# Nanobody variants against a Desulfitobacteriaceae mobile element protein

The starting design was a 120-residue nanobody that had no dependable placement on its target, a mobile element protein from Desulfitobacteriaceae, possibly represented by a single domain. All structures and binding effects described here were computed, not measured.

Target sequence: MKNIPLNEKLEKEKEKLNELANEAWRKGIPLTQDEKFMTQNQKVDVLVAEIQRRNTYKPTTVVP

Starting design: QGQLVESGGGLVQPGGSLRLSCADAGSDSRVLEMGWYRQAPGKERELVARIIMDKVEFYADFVKGRFTISRDNAKSTLYLQMNSLKPEDTAMYYCAKRALNPDGTEESYWGQGTRVTVSA

This is the structural model for those sequences.
Amino acid sequence: MKNIPLNEKLEKEKEKLNELANEAWRKGIPLTQDEKFMTQNQKVDVLVAEIQRRNTYKPTTVVP
Amino acid sequence: QGQLVESGGGLVQPGGSLRLSCADAGSDSRVLEMGWYRQAPGKERELVARIIMDKVEFYADFVKGRFTISRDNAKSTLYLQMNSLKPEDTAMYYCAKRALNPDGTEESYWGQGTRVTVSA
Repeated sequence: MKNIPLNEKLEKEKEKLNELANEAWRKGIPLTQDEKFMTQNQKVDVLVAEIQRRNTYKPTTVVP
Repeated sequence: QGQLVESGGGLVQPGGSLRLSCADAGSDSRVLEMGWYRQAPGKERELVARIIMDKVEFYADFVKGRFTISRDNAKSTLYLQMNSLKPEDTAMYYCAKRALNPDGTEESYWGQGTRVTVSA
């Protein structure tokens, strides 16, 4: 259908990451020790990488 | 120590532009989050924009595409390009970062702020 669902999903996941960072900050919890934040960060990482793969470079064959 | 130095504030007319800079000097820490906050007279300090883990840019709803945050890692400098400024943007603008020290502790640092006044 389109790449727009991935971009829309990414924006929602970024907003969740921001909310988790705010919560950790208010509680005084280190970001790197907050499992919810770090899990969400990995989720965002996966989406960013996928969108960049689709939008900014052609699939590069790494087989050679 | 953990010094953040903001610059670029000033007086501008509605519709004008300013670029704020935040120099991050004297830290070996890994930056986890860095961003801009503002506090207008009679209001609570609020997030304007930030970069989380050097990759996720977040903007408050009131920004509406008018501001752009960016970071030059080579110079350890954070920027906020502010366009289409409105009187409501009048505030003290603060740079802040959250950083991971080599010993595994996290520390938060704030600058002293730079004043932005948007007035006819």

Numbering runs sequentially along each chain, without an antibody scheme, and residues are the nanobody's unless labelled as the target's. Each step began from the best design so far, called the template.

## Step 1

Changing glutamate 33 to isoleucine in CDR1 improved the modelled interface. The nanobody took up a defined position, with Ile33 against target Leu31, a nonpolar neighbour that probably suited a hydrocarbon better than a carboxylate. This variant became the template.

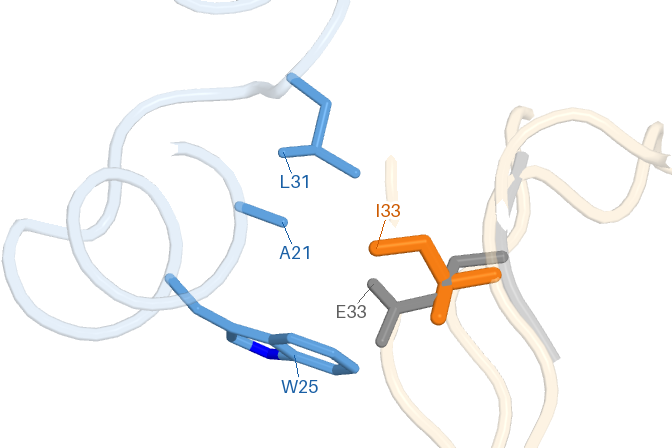
Glutamate 33 to isoleucine, with the old side chain gray, the new one orange, and target Ala21, Trp25 and Leu31 blue. These views use one predicted model apiece and draw its polar contacts as dashes; a bond that most other predictions lack is treated as absent in the text.

## Step 2

Leucine 100 to asparagine and glutamate 106 to methionine, both in CDR3, sharply reduced predicted binding. Leu100 had only grazed target Thr32, whereas Glu106 had hydrogen-bonded to that residue and to the target Leu31 backbone. The variant could not be placed reliably, perhaps because methionine could not replace those bonds, though the changes were not separated.

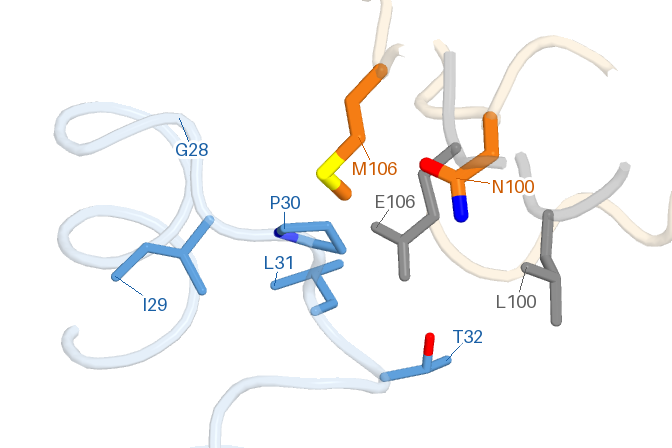
Leucine 100 to asparagine and glutamate 106 to methionine, overlaid on the template's pose near target Pro30, Leu31 and Thr32.

## Step 3

Glutamate 106 to tryptophan was predicted to be strongly deleterious, and no clear binding mode remained. The bulky indole presumably could not mimic a carboxylate accepting hydrogen bonds from target Leu31 and Thr32. The template kept Glu106.

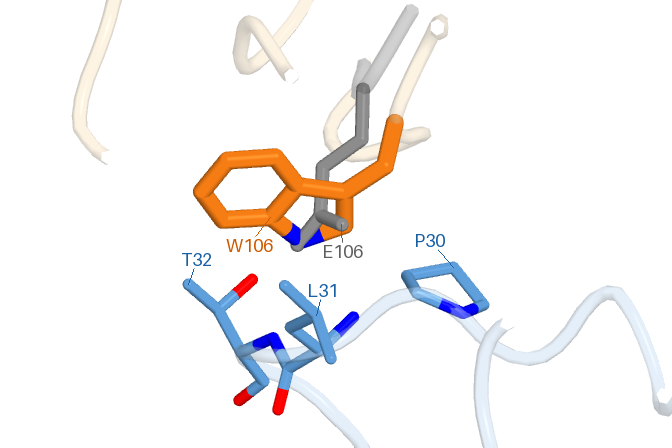
Glutamate 106 to tryptophan, overlaid on the template's pose beside target Pro30, Leu31 and Thr32.

## Step 4

Valine 56 to isoleucine in CDR2 and arginine 98 to tyrosine in CDR3 were together predicted to stabilize the complex. Ile56 kept valine's contacts with target Lys14 and Leu17 and reached target Val44. Tyr98, like arginine, lay against target Trp25, but added target Leu31. Arg50 also gained contact with target Trp25, while Ser108 lost its hydrogen bond there. Extra nonpolar packing from either change may have helped, and both were carried forward.

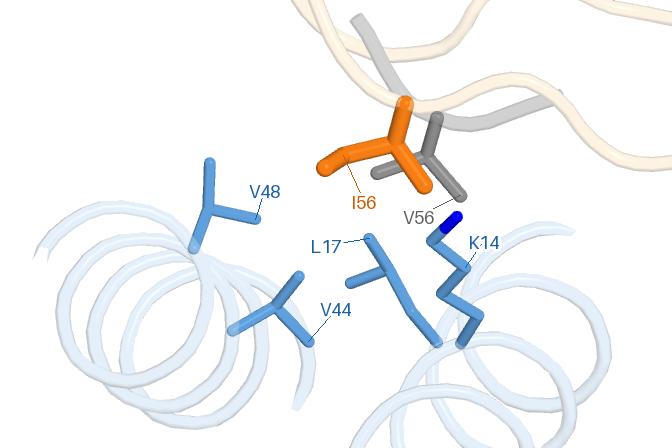
Valine 56 to isoleucine near target Lys14, Leu17, Val44 and Val48.

## Step 5

Predicted binding was improved by combining isoleucine 56 to valine, phenylalanine 58 to isoleucine and leucine 100 to glutamine. In CDR2, Val56 gave up target Val44, and residue 58 traded target Glu15 for Lys14 while retaining target Asn18. Gln100 turned a glancing contact with target Thr32 into a hydrogen bond, a plausible but unisolated contribution. All three entered the template.

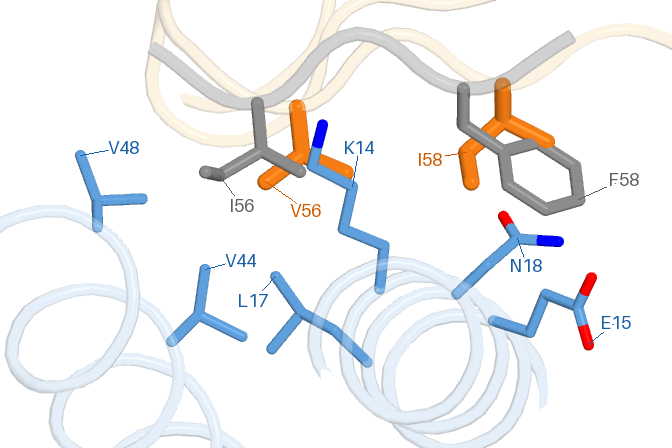
Isoleucine 56 to valine and phenylalanine 58 to isoleucine near target Lys14, Glu15, Leu17, Asn18 and Val44.

## Step 6

Glutamate 106 to glutamine was predicted to weaken binding greatly. Gln106 still hydrogen-bonded to the target's Leu31 backbone and Thr32 side chain, but lost the bond to its Thr32 backbone. Because the two side chains are nearly identical in shape, the charge or second acceptor oxygen probably mattered. The change was dropped.

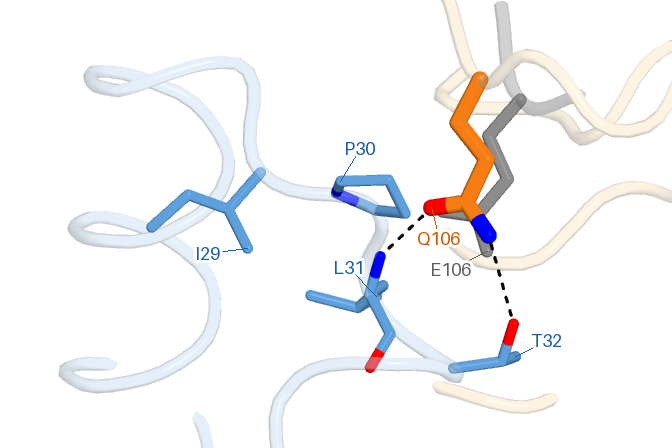
Glutamate 106 to glutamine beside target Pro30, Leu31 and Thr32.

## Step 7

With leucine 32 to tyrosine in CDR1, the modelled interface deteriorated markedly. Both side chains rested on target Thr32, but Gln100 lost its hydrogen bond to that residue. The larger ring may have disturbed its neighbours, although the contacts hardly explained so large an effect. The template stood.

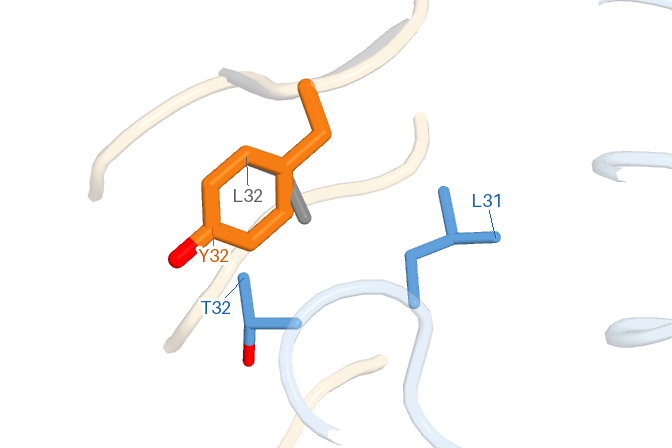
Leucine 32 to tyrosine next to target Leu31 and Thr32.

## Step 8

Leucine 32 to glutamate was predicted to be beneficial and was carried forward. Residue 32 moved from target Thr32 to target Pro30 and Leu31, hydrogen-bonding to the latter's backbone, which apparently suited an acceptor. Elsewhere, the Glu57 backbone gained a hydrogen bond to target Lys14, Tyr98 gained one to the target Ala24 backbone, and Met53 exchanged target Asn41 for Leu31. Arg50 and Ile52 lost some packing.

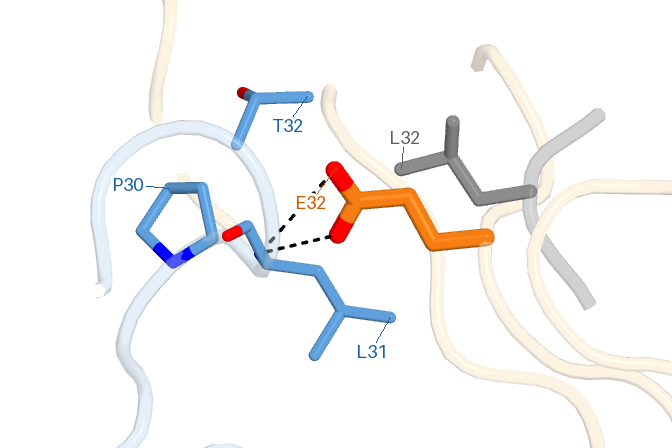
Leucine 32 to glutamate beside target Pro30, Leu31 and Thr32.

## Step 9

Isoleucine 52 to histidine in CDR2, paired with tyrosine 98 to methionine, was predicted to destabilize the complex severely. Ile52 had touched target Asn18 and Phe37, while Tyr98 had lain among target Trp25, Gly28, Ile29 and Leu31, bonding to the backbone of target Ala24 and Ile29. The variant had no settled placement. Added polarity at 52, loss of the phenol at 98, or both could have been responsible.

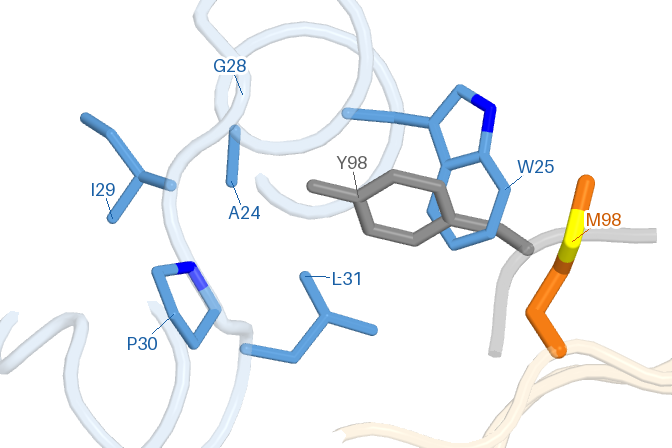
Tyrosine 98 to methionine near target Ala24, Trp25, Ile29 and Leu31.

## Step 10

Three CDR2 changes, isoleucine 52 to tyrosine, methionine 53 to tyrosine and isoleucine 58 to alanine, greatly reduced predicted binding and left the pose uncertain. Ile52 and Met53 had shared target Phe37, where two rings may have been too bulky. Alanine may also have been too short to replace Ile58 against target Lys14 and Asn18. None was kept.

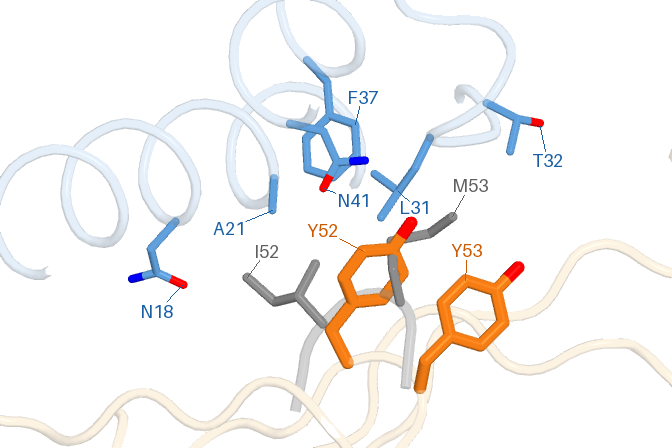
Isoleucine 52 to tyrosine and methionine 53 to tyrosine, overlaid on the template's pose near target Asn18, Leu31 and Phe37.

## Step 11

Glutamate 32 to methionine, with alanine 96 to tyrosine in CDR3, was predicted to be deleterious. Met32 touched target Leu31 and Thr32 but lacked glutamate's bond to the target backbone, and Glu57 and Ile58 lost contact with target Lys14. These losses seemingly outweighed gains that included fuller packing of residue 96 on target Trp25. The template was retained.

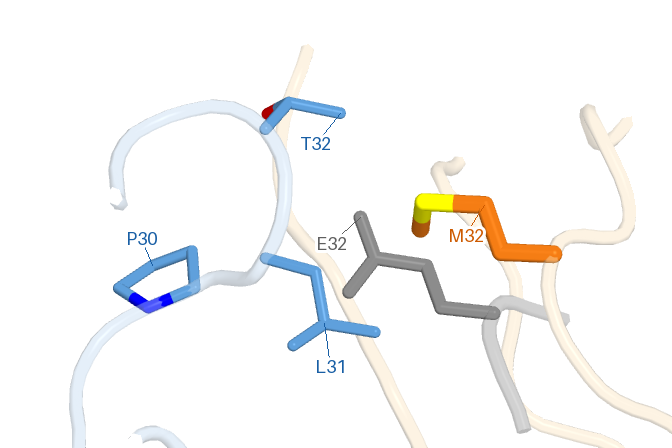
Glutamate 32 to methionine beside target Pro30, Leu31 and Thr32.

## Step 12

The modelled interface deteriorated sharply after isoleucine 58 to threonine and tyrosine 98 to tryptophan, and no trustworthy pose emerged. Tryptophan is larger than tyrosine and lacks its hydroxyl, so it probably could not preserve the bonds to target Ala24 and Ile29. Threonine's smaller nonpolar surface beside target Lys14 and Asn18 may also have contributed.

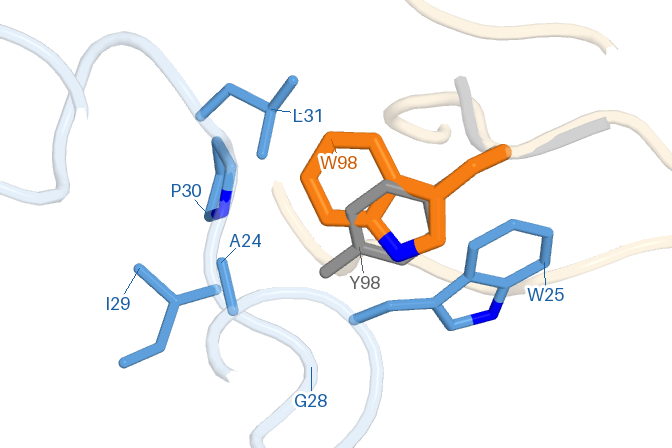
Tyrosine 98 to tryptophan, overlaid on the template's pose near target Ala24, Trp25 and Ile29.

## Step 13

Arginine 50 to serine and lysine 55 to valine in CDR2, plus lysine 97 to asparagine in CDR3, were predicted to weaken binding severely. Arg50 had hydrogen-bonded to target Asn18 and Asn22, Lys55 had formed a salt bridge with target Asp45, and Lys97 had merely brushed target Trp25. The variant lacked a defined position, plausibly because serine was too short and valine uncharged.

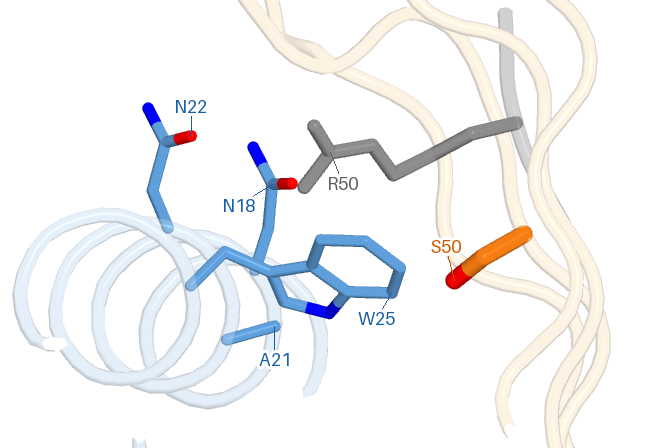
Arginine 50 to serine near target Asn18, Asn22 and Trp25.

## Step 14

Predicted binding was reduced by alanine 96 to tyrosine with serine 108 to glycine, both in CDR3. Ser108 had rested against target Trp25 and Ala96 had skimmed it, but neither replacement held a consistent contact. Ile33 also lost that ring, suggesting that poorer coverage of the tryptophan was the cost. Neither change was kept.

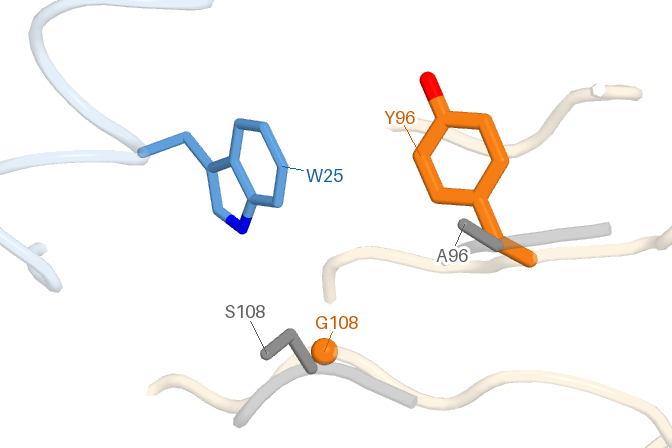
Alanine 96 to tyrosine and serine 108 to glycine around target Trp25.

## Step 15

Isoleucine 52 to threonine alone was predicted to be highly deleterious. Ile52 had sat against target Asn18 and Phe37, and without it the nanobody could not be positioned reliably. Threonine is similarly branched but smaller and polar, so this site likely needed nonpolar bulk of a suitable shape.

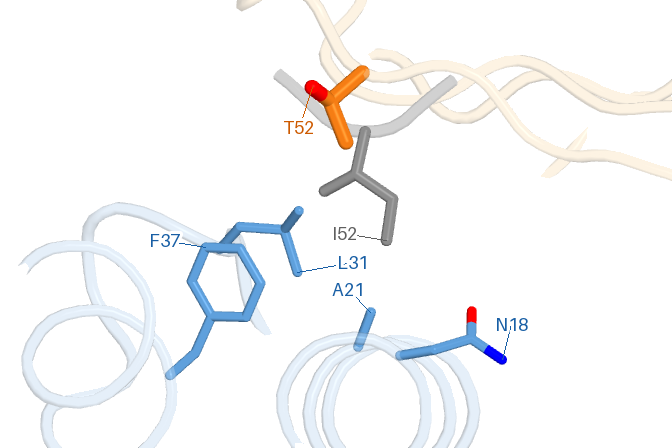
Isoleucine 52 to threonine, overlaid on the template's pose near target Asn18, Ala21 and Phe37.

## Step 16

Tyrosine 98 to isoleucine was predicted to destabilize the complex greatly. Ile98 kept only target Trp25, losing the packing on target Gly28, Ile29 and Leu31 and the bonds to the target backbone. Hydrophobicity alone appeared insufficient without tyrosine's reach and hydroxyl, consistent with the variants carrying methionine or tryptophan here.

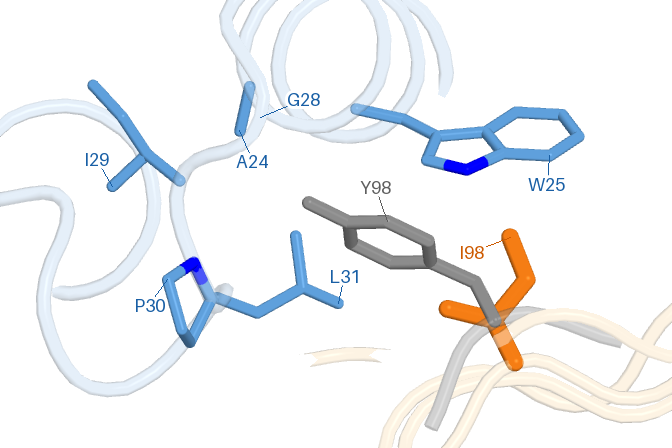
Tyrosine 98 to isoleucine near target Ala24, Trp25, Gly28, Ile29 and Leu31.

## What the predictions favored

The step 8 template ranked highest, with predicted binding much improved over the start. It carried Glu32, Ile33, Ile58, Tyr98 and Gln100.

Final design: QGQLVESGGGLVQPGGSLRLSCADAGSDSRVEIMGWYRQAPGKERELVARIIMDKVEIYADFVKGRFTISRDNAKSTLYLQMNSLKPEDTAMYYCAKYAQNPDGTEESYWGQGTRVTVSA

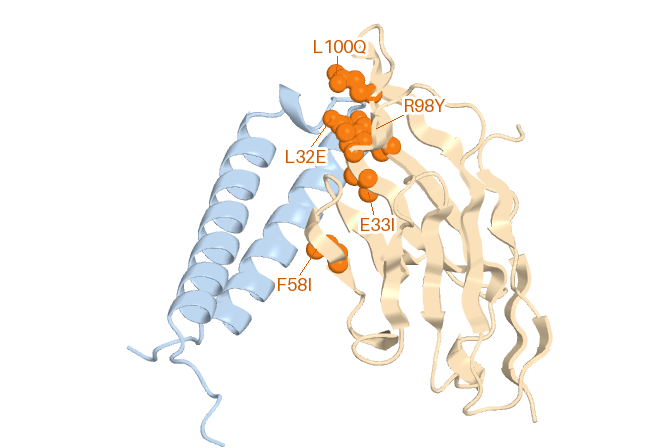
The final complex, with the target pale blue, the nanobody pale orange, and side chains differing from the start as orange spheres.

The predictions favored a nonpolar centre, with Ile33, Ile52 and Met53 covering target Ala21, Trp25, Leu31 and Phe37. Beside it, they favored hydrogen bonds to the target backbone from tyrosine at 98 and glutamate at 32. Glutamate was also preferred at 106 when tested, although in the final model it and Gln100 only touched target Pro30. Arg50 bonded to target Asn18 and Asn22, Lys55 paired with target Asp45, and aliphatic residues at 56 and 58 lay against target Lys14, though none of these four was tested alone.

The predictions disfavored glutamate at 33, threonine at 52, tyrosine at 32, and every tested replacement of Tyr98 or Glu106. They also disfavored combinations that put bulky rings at 52 and 53, removed the basic residues at 50 and 55, or thinned the packing around target Trp25.